# Substitutions in a nanobody designed against an anti-sigma factor antagonist

The target was an anti-sigma factor antagonist from Planosporangium, or possibly one domain of it.

Target sequence: MSGLQREKIMAGVITRADPVRSTTTIELHGEFDLAAVDHLRHALVETIMRDRPGHLTVHLSAVTFMDSTCVGTLVAAYQTADDVGVGFSVTGAQPFLTRVLATSGLHQLFAGHHSA

Starting nanobody (VHH), numbered sequentially like the target: QVQLVESGGGLVQAGGSLRLSCAASGITFSLVKLAWYRQDPGKQRALVARILPSGTLIYDDSVKGRFTISRDNAKNTVHLQMNSLKPEDTAVYYCNAHDDRRVDGYWGQGTQVTVSS

Computed backbone of the complex, before any changes:
């Protein structure tokens, strides 16, 4: 039995800045539900409002679950980024999450739609 | 290759003005986001002002009303007009160009601005 069954996979948020390219990547890991929403929101808002890079990419390849509250947090982050001129994209979603994002309209919001 | 070159920095007394300029080759400024950042010793670069391809202007709160970013597409240049300068405006200022479609950014070498009291 893997170690995952002895612990809930805790939501992980890793911020990686690339000052040379003026880009930031936020890598998300694990399950994103109500317990993770504040951590997710903080990382997103800190990057968008404080760091204000040229572009923020949210990388979802290691996300195993995301509820509607956390999906809504990503939508709010996109809107905030658009307002302050930070490019925003979402990448790497596994097939199950791609369906969730498509059903929620997020895939269209991130797939090249921006104010510029 | 993309090259950005800043000019216009220097030493000025508090209350004075400077105009920073950034000229580009290898990139078309009308198609990208342009910005001025500042860097204090030991700190990361911080946004001062940004202009979008749409013409939308974004300023850090500390410079609103004093600094103006502008773009000259014919000359492929971006400028920062710095008025009512304060000693706390002392920093190295960097021109930045960011192409969202490529997710790629470019920097100039920086120009020193020093404001004496």
């Amino acid at each position: 039995m893997s170690g995952l069954q002895r612990e809930k996979i805790m939501a992980g948020v890793i911020t990686r800045a690339d000052p040379v390219r003026s880009t930031t990547t936020i890598e998300l890991h694990g399950e994103f539900d109500l317990a993770a929403v504040d951590h997710l929101r903080h990382a997103l808002v800190e990057t968008i409002m404080r760091d204000r890079p040229g572009h923020l990419t949210v990388h979802l390849s290691a996300v195993t679950f995301m509820d509607s509250t956390c999906v809504g947090t990503l939508v709010a982050a996109y809107q905030t980024a658009d307002d302050v001129g930070v490019g925003f994209s979402v990448t790497g979603a596994q097939p199950f999450l791609t369906r969730v994002l498509a059903t929620s309209g997020l895939h269209q919001l991130f797939a090249g739609h921006h104010s510029a | 290759q993309v090259q950005l070159v800043e000019s216009g920095g220097g030493l000025v007394q508090a209350g004075g003005s400077l105009r920073l300029s950034c000229a580009a080759s290898g990139i078309t400024f009308s198609l990208v986001k342009l910005a001025w950042y500042r860097q204090d010793p030991g700190k990361q670069r911080a946004l001062v002002a940004r202009i979008l391809p749409s013409g939308t202007l974004i300023y850090d709160d500390s410079v609103k009303g004093r600094f103006t970013i502008s773009r000259d597409n014919a000359k492929n240049t971006v400028h920062l007009q710095m008025n009512s300068l304060k000693p706390e405006d002392t920093a190295v200022y960097y021109c930045n160009a960011h192409d969202d479609r490529r997710v790629d950014g470019y920097w100039g070498q920086g120009t020193q601005v020093t404001v004496s009291s």

The site comprised three target loop segments (P19–R21, R52–G54 and G85–V86), strand residues S22, T23, H55 and G87, and helical residues D83 and V84. All structures and effects described here are model-based predictions, untested by experiment. Each design was made from the running best, initially the starting nanobody, and compared with it.

## I58V/G105D

Binder I58 in CDR2 rested against target V84, and G105 in CDR3 shared a backbone hydrogen bond with target R21. Predicted binding after I58V/G105D deteriorated sharply. The variant could not be placed reliably on the target. Valine may have reached V84 less well, or aspartate may have crowded the backbone pairing.

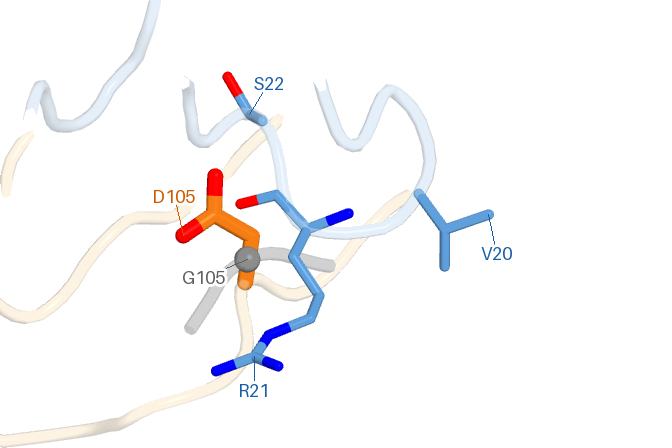
G105D is shown with target V20, R21 and S22 (old residue gray, new orange, target blue). Dashes in these pictures mark polar contacts in a single prediction; only those that persist from model to model count as bonds in the text.

## L52V/D104R

Binder L52 in CDR2 lay against target G85, and D104 in CDR3 formed a salt bridge with target R21. According to the model, L52V/D104R likely had little effect on binding, and it was not kept. V52 only grazed G85, R104 packed against R21 despite their like charges, and binder R50 gained a hydrogen bond to the target V84 backbone. The lost contacts were apparently dispensable or offset by the new ones.

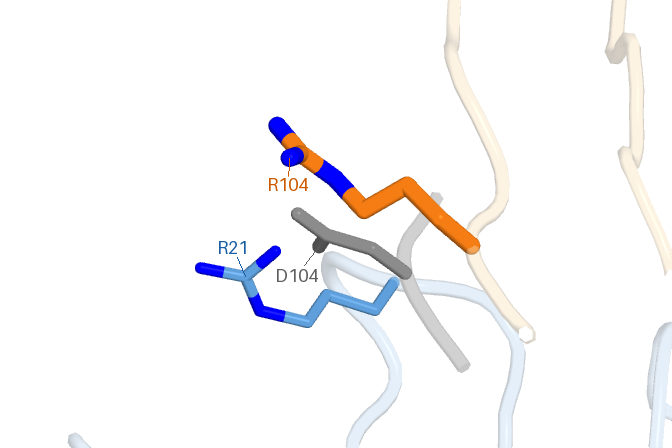
D104R is shown beside target R21.

## L52N/I58Y

Binder L52 and I58 provided nonpolar contacts with target G85 and V84, respectively. Against the running best, L52N/I58Y lost heavily on predicted affinity. No dependable binding mode emerged. Added polarity at 52 or added bulk at 58 could have disrupted this patch.

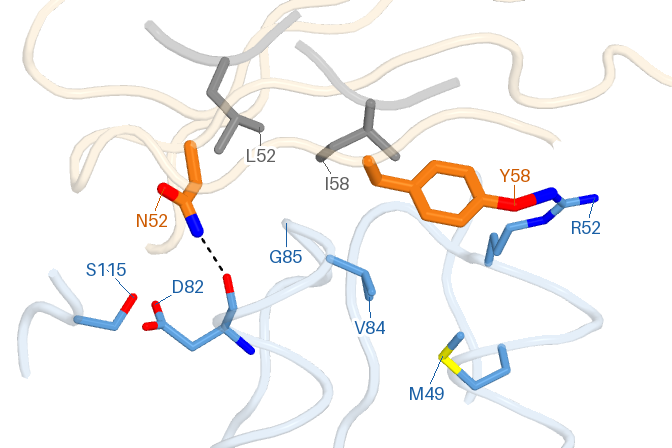
L52N and I58Y are shown with target residues including R52, V84 and G85.

## K33S

Binder K33 in CDR1 hydrogen-bonded to the backbone of target G54 and G85. The K33S design was predicted to bind far more weakly than the running best. Its position on the target was uncertain, but serine was probably too short to bridge the two loops.

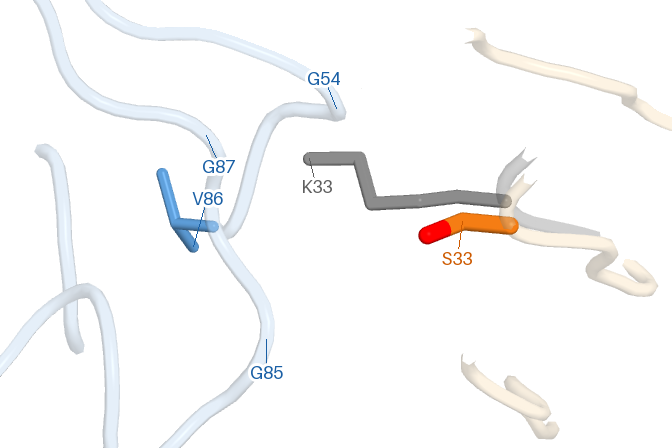
K33S is shown with target G54, G85, V86 and G87.

## K33R/G105S

This design altered both the binder lysine bridging target G54 and G85 and the glycine paired with target R21. In the model, K33R/G105S probably impaired binding severely. No reliable complex was obtained. Arginine preserved the charge, but its broader tip may have fitted poorly, or serine may have strained the backbone at 105.

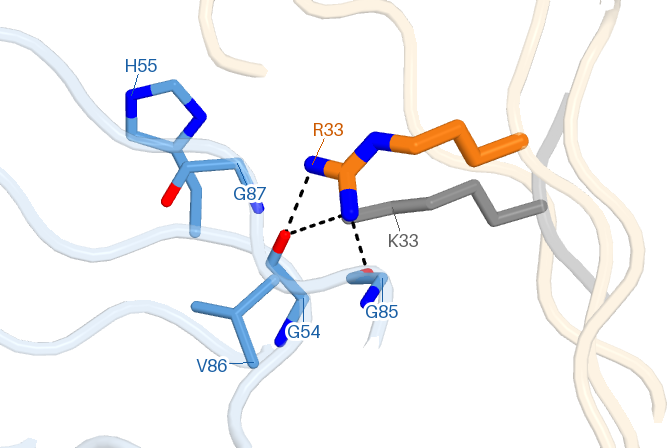
K33R is shown with target residues including G54, H55 and G85.

## R50P/Y59W

In CDR2, binder R50 hydrogen-bonded to the backbone of target R52 and P53 and lay against G85, while binder Y59 only brushed R52. Computed binding after R50P/Y59W deteriorated greatly. The new contacts could not be established. Proline cannot donate hydrogen bonds and may have distorted the strand, although a cost from tryptophan was not excluded.

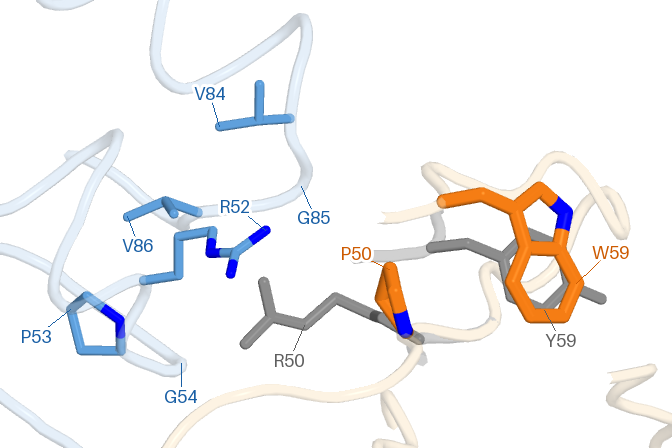
R50P/Y59W is overlaid on the earlier design's pose, near target R52, P53 and G85.

## G105Q

Binder G105, the backbone partner of target R21, was substituted alone. The model indicated that G105Q likely diminished binding greatly, and it gave no trustworthy placement. Close backbone pairing here may depend on the small size or conformational freedom of glycine, consistent with the designs containing G105D and G105S.

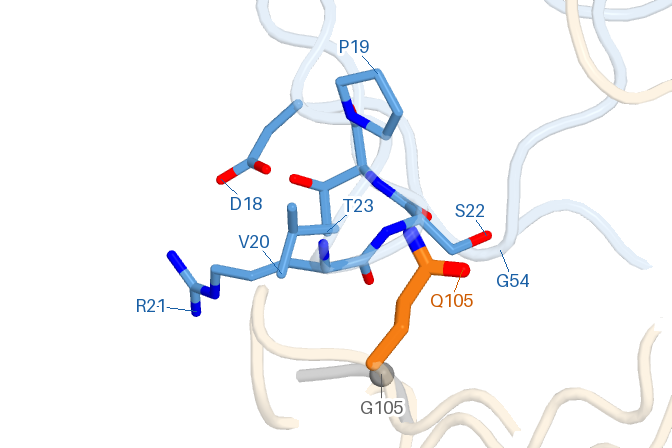
G105Q is overlaid on the earlier design's pose, near target V20, R21 and S22.

## D104Y

This substitution replaced the binder aspartate that paired with target R21. Against the running best, D104Y lost on predicted affinity. Its interface was unresolved. Loss of the salt bridge seemed an incomplete explanation, because L52V/D104R had tied without it; the aromatic ring may itself have been unsuitable.

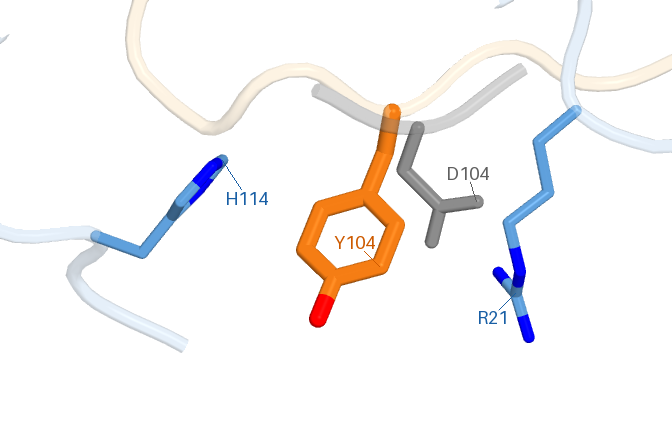
D104Y is shown with target R21 and H114.

## H98S

Binder H98 in CDR3 sat against target G54 and H55. The H98S design was expected to bind much more weakly than the running best. No well-defined complex resulted. Serine presumably could not fill the space occupied by the histidine ring.

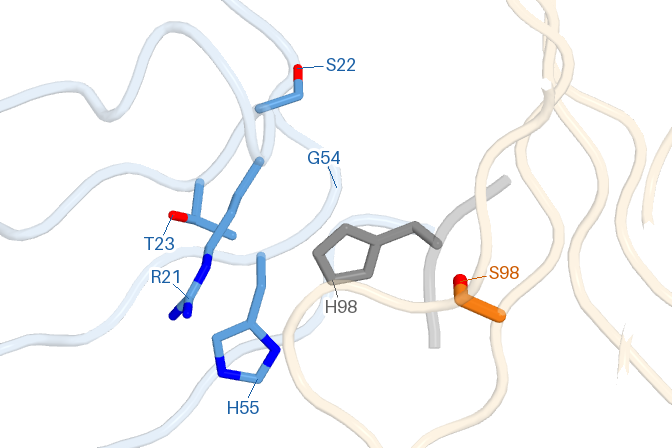
H98S is shown with target R21–T23, G54 and H55.

## V103A/D104G

Binder V103 in CDR3 contacted target H55, next to the salt bridge between binder D104 and target R21. By the prediction, V103A/D104G probably impaired binding substantially. The bound arrangement was unclear. Reduced packing from alanine and greater loop flexibility from glycine were both plausible causes.

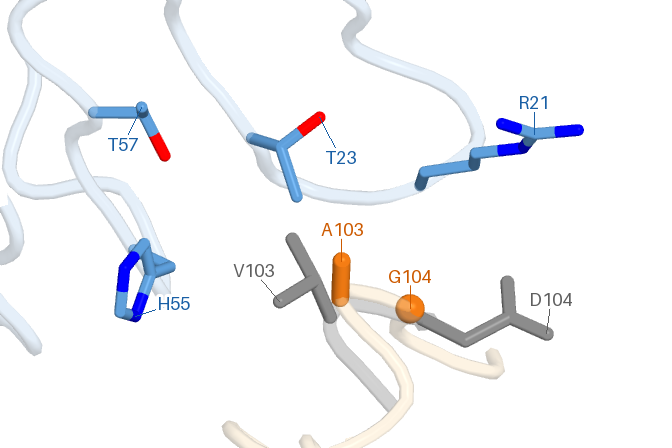
V103A/D104G is shown with target R21, T23, H55 and T57.

## I58K

Binder I58, which touched target V84, was changed alone. Modelled binding after I58K deteriorated drastically. The variant found no convincing position on the target. A charged side chain was probably a poor partner for nonpolar V84, and a preference for isoleucine would also fit the designs containing I58V and I58Y.

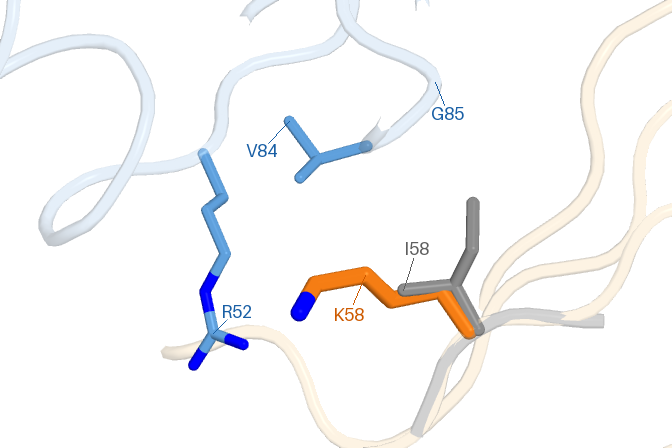
I58K is overlaid on the earlier design's pose, with target R52, V84 and G85.

## R50K/V103N

Binder R50 engaged the backbone of target R52 and P53, and binder V103 leaned on target H55. According to the model, R50K/V103N likely diminished binding severely. Its contacts were too uncertain to interpret. Either the reduced hydrogen-bonding capacity of lysine or the polarity of asparagine could have been responsible.

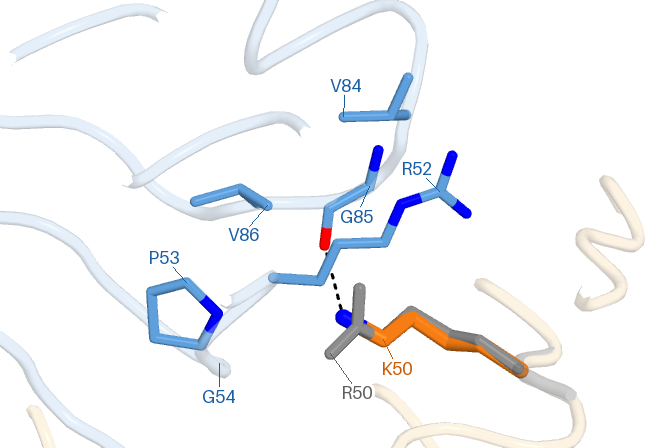
R50K is shown with target R52–G54 and V84–V86.

## R50K

Here binder R50, the hydrogen-bond donor to target R52 and P53, was substituted with V103 intact. Against the running best, R50K lost by a wide margin on computed affinity. It too lacked a reliable placement. Positive charge was apparently insufficient, suggesting that the flat guanidinium group of arginine was needed to engage neighbouring carbonyls together.

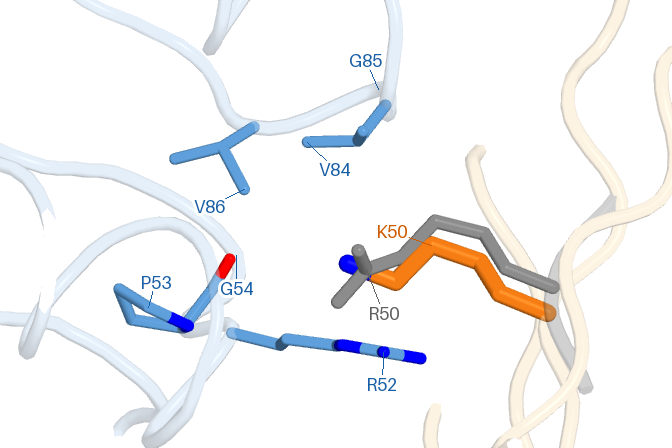
R50K alone is shown with target residues including R52, P53 and G85.

## L34V/R102T

Neither binder L34 in CDR1 nor R102 in CDR3 touched the target consistently. The L34V/R102T design was predicted to bind more strongly than the running best, which was still the starting nanobody, and replaced it. Neither new residue made a persistent contact, so the contacts did not explain the gain. An indirect effect on loop shape was possible, but could not be assigned to either substitution.

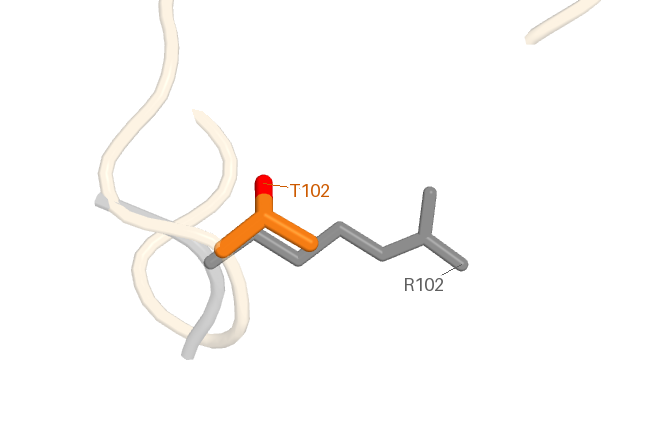
R102T is shown, with no target residue near enough to be drawn.

## N96L

In the L34V/R102T background, binder N96 at the base of CDR3 made only marginal contact with target S22. In the model, N96L probably improved binding, and it was carried forward. L96 packed against S22, although binder K33 lost its packing against target G54. The nonpolar leucine may have filled the space beside S22 well enough to outweigh that loss.

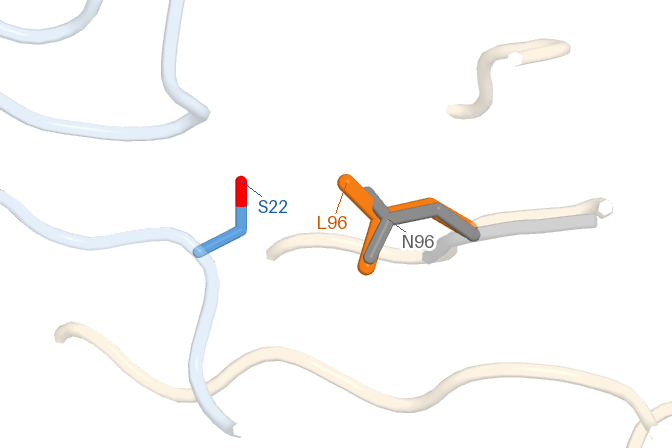
N96L is shown beside target S22.

## V103S

In the running best, binder V103 packed against target T23 and H55, and its backbone hydrogen-bonded to target R21. Predicted binding after V103S deteriorated sharply, and the substitution was discarded. S103 only skimmed those residues. The branched, nonpolar valine probably seated this part of CDR3, in keeping with the designs containing V103A and V103N.

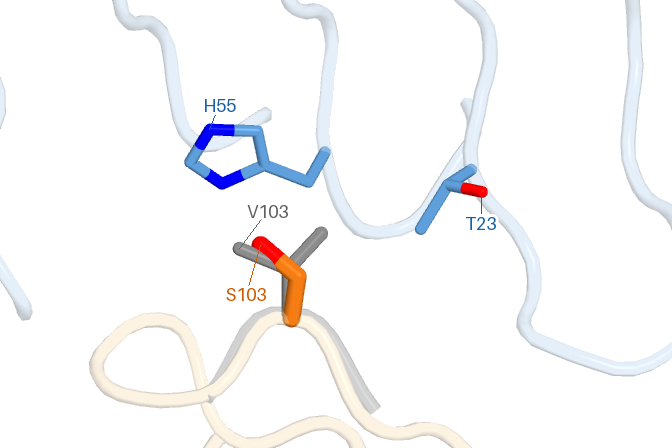
V103S is shown with target T23 and H55.

## L34V/N96L/R102T and the requirements of the site

The best design overall carried L34V/N96L/R102T. It was predicted to bind far better than the starting nanobody, with moderate confidence in the modelled interface.

Final sequence: QVQLVESGGGLVQAGGSLRLSCAASGITFSLVKVAWYRQDPGKQRALVARILPSGTLIYDDSVKGRFTISRDNAKNTVHLQMNSLKPEDTAVYYCLAHDDRTVDGYWGQGTQVTVSS

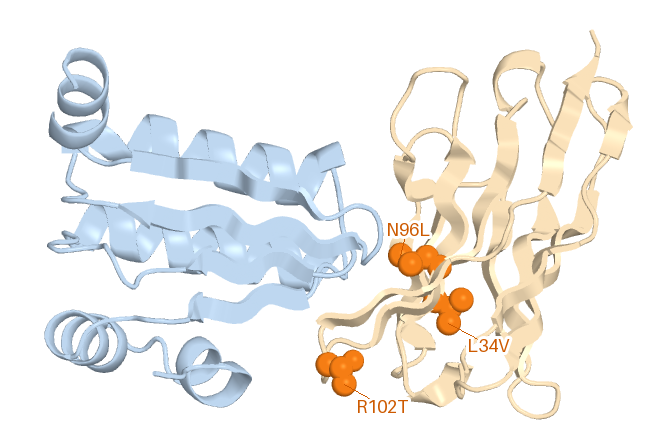
The final complex is shown with the target pale blue, the binder pale orange and the substituted side chains as orange spheres.

The predictions favored a binder that satisfied the exposed backbone of the target's loops. This meant lysine at 33 to reach target G54 and G85, arginine at 50 to engage target R52, P53, V84 and G85, and glycine at 105 to pair with target R21. Binder Y37 and W107 added hydrogen bonds to the target backbone, L47 and D60 contacted target R52, and D100 hydrogen-bonded to target H55, but these positions were never varied.

Around the polar contacts, the predictions favored close packing: binder I58 against target V84, L96 against S22, H98 against G54 and H55, and V103 against T23 and H55. They also favored binder V34 and T102 as a pair, despite their lack of stable contacts. Position 104 tolerated arginine alongside L52V, but not tyrosine alone. The changes most clearly disfavored were serine at 33, 98 or 103, lysine at 50 or 58, and the addition of a side chain at 105.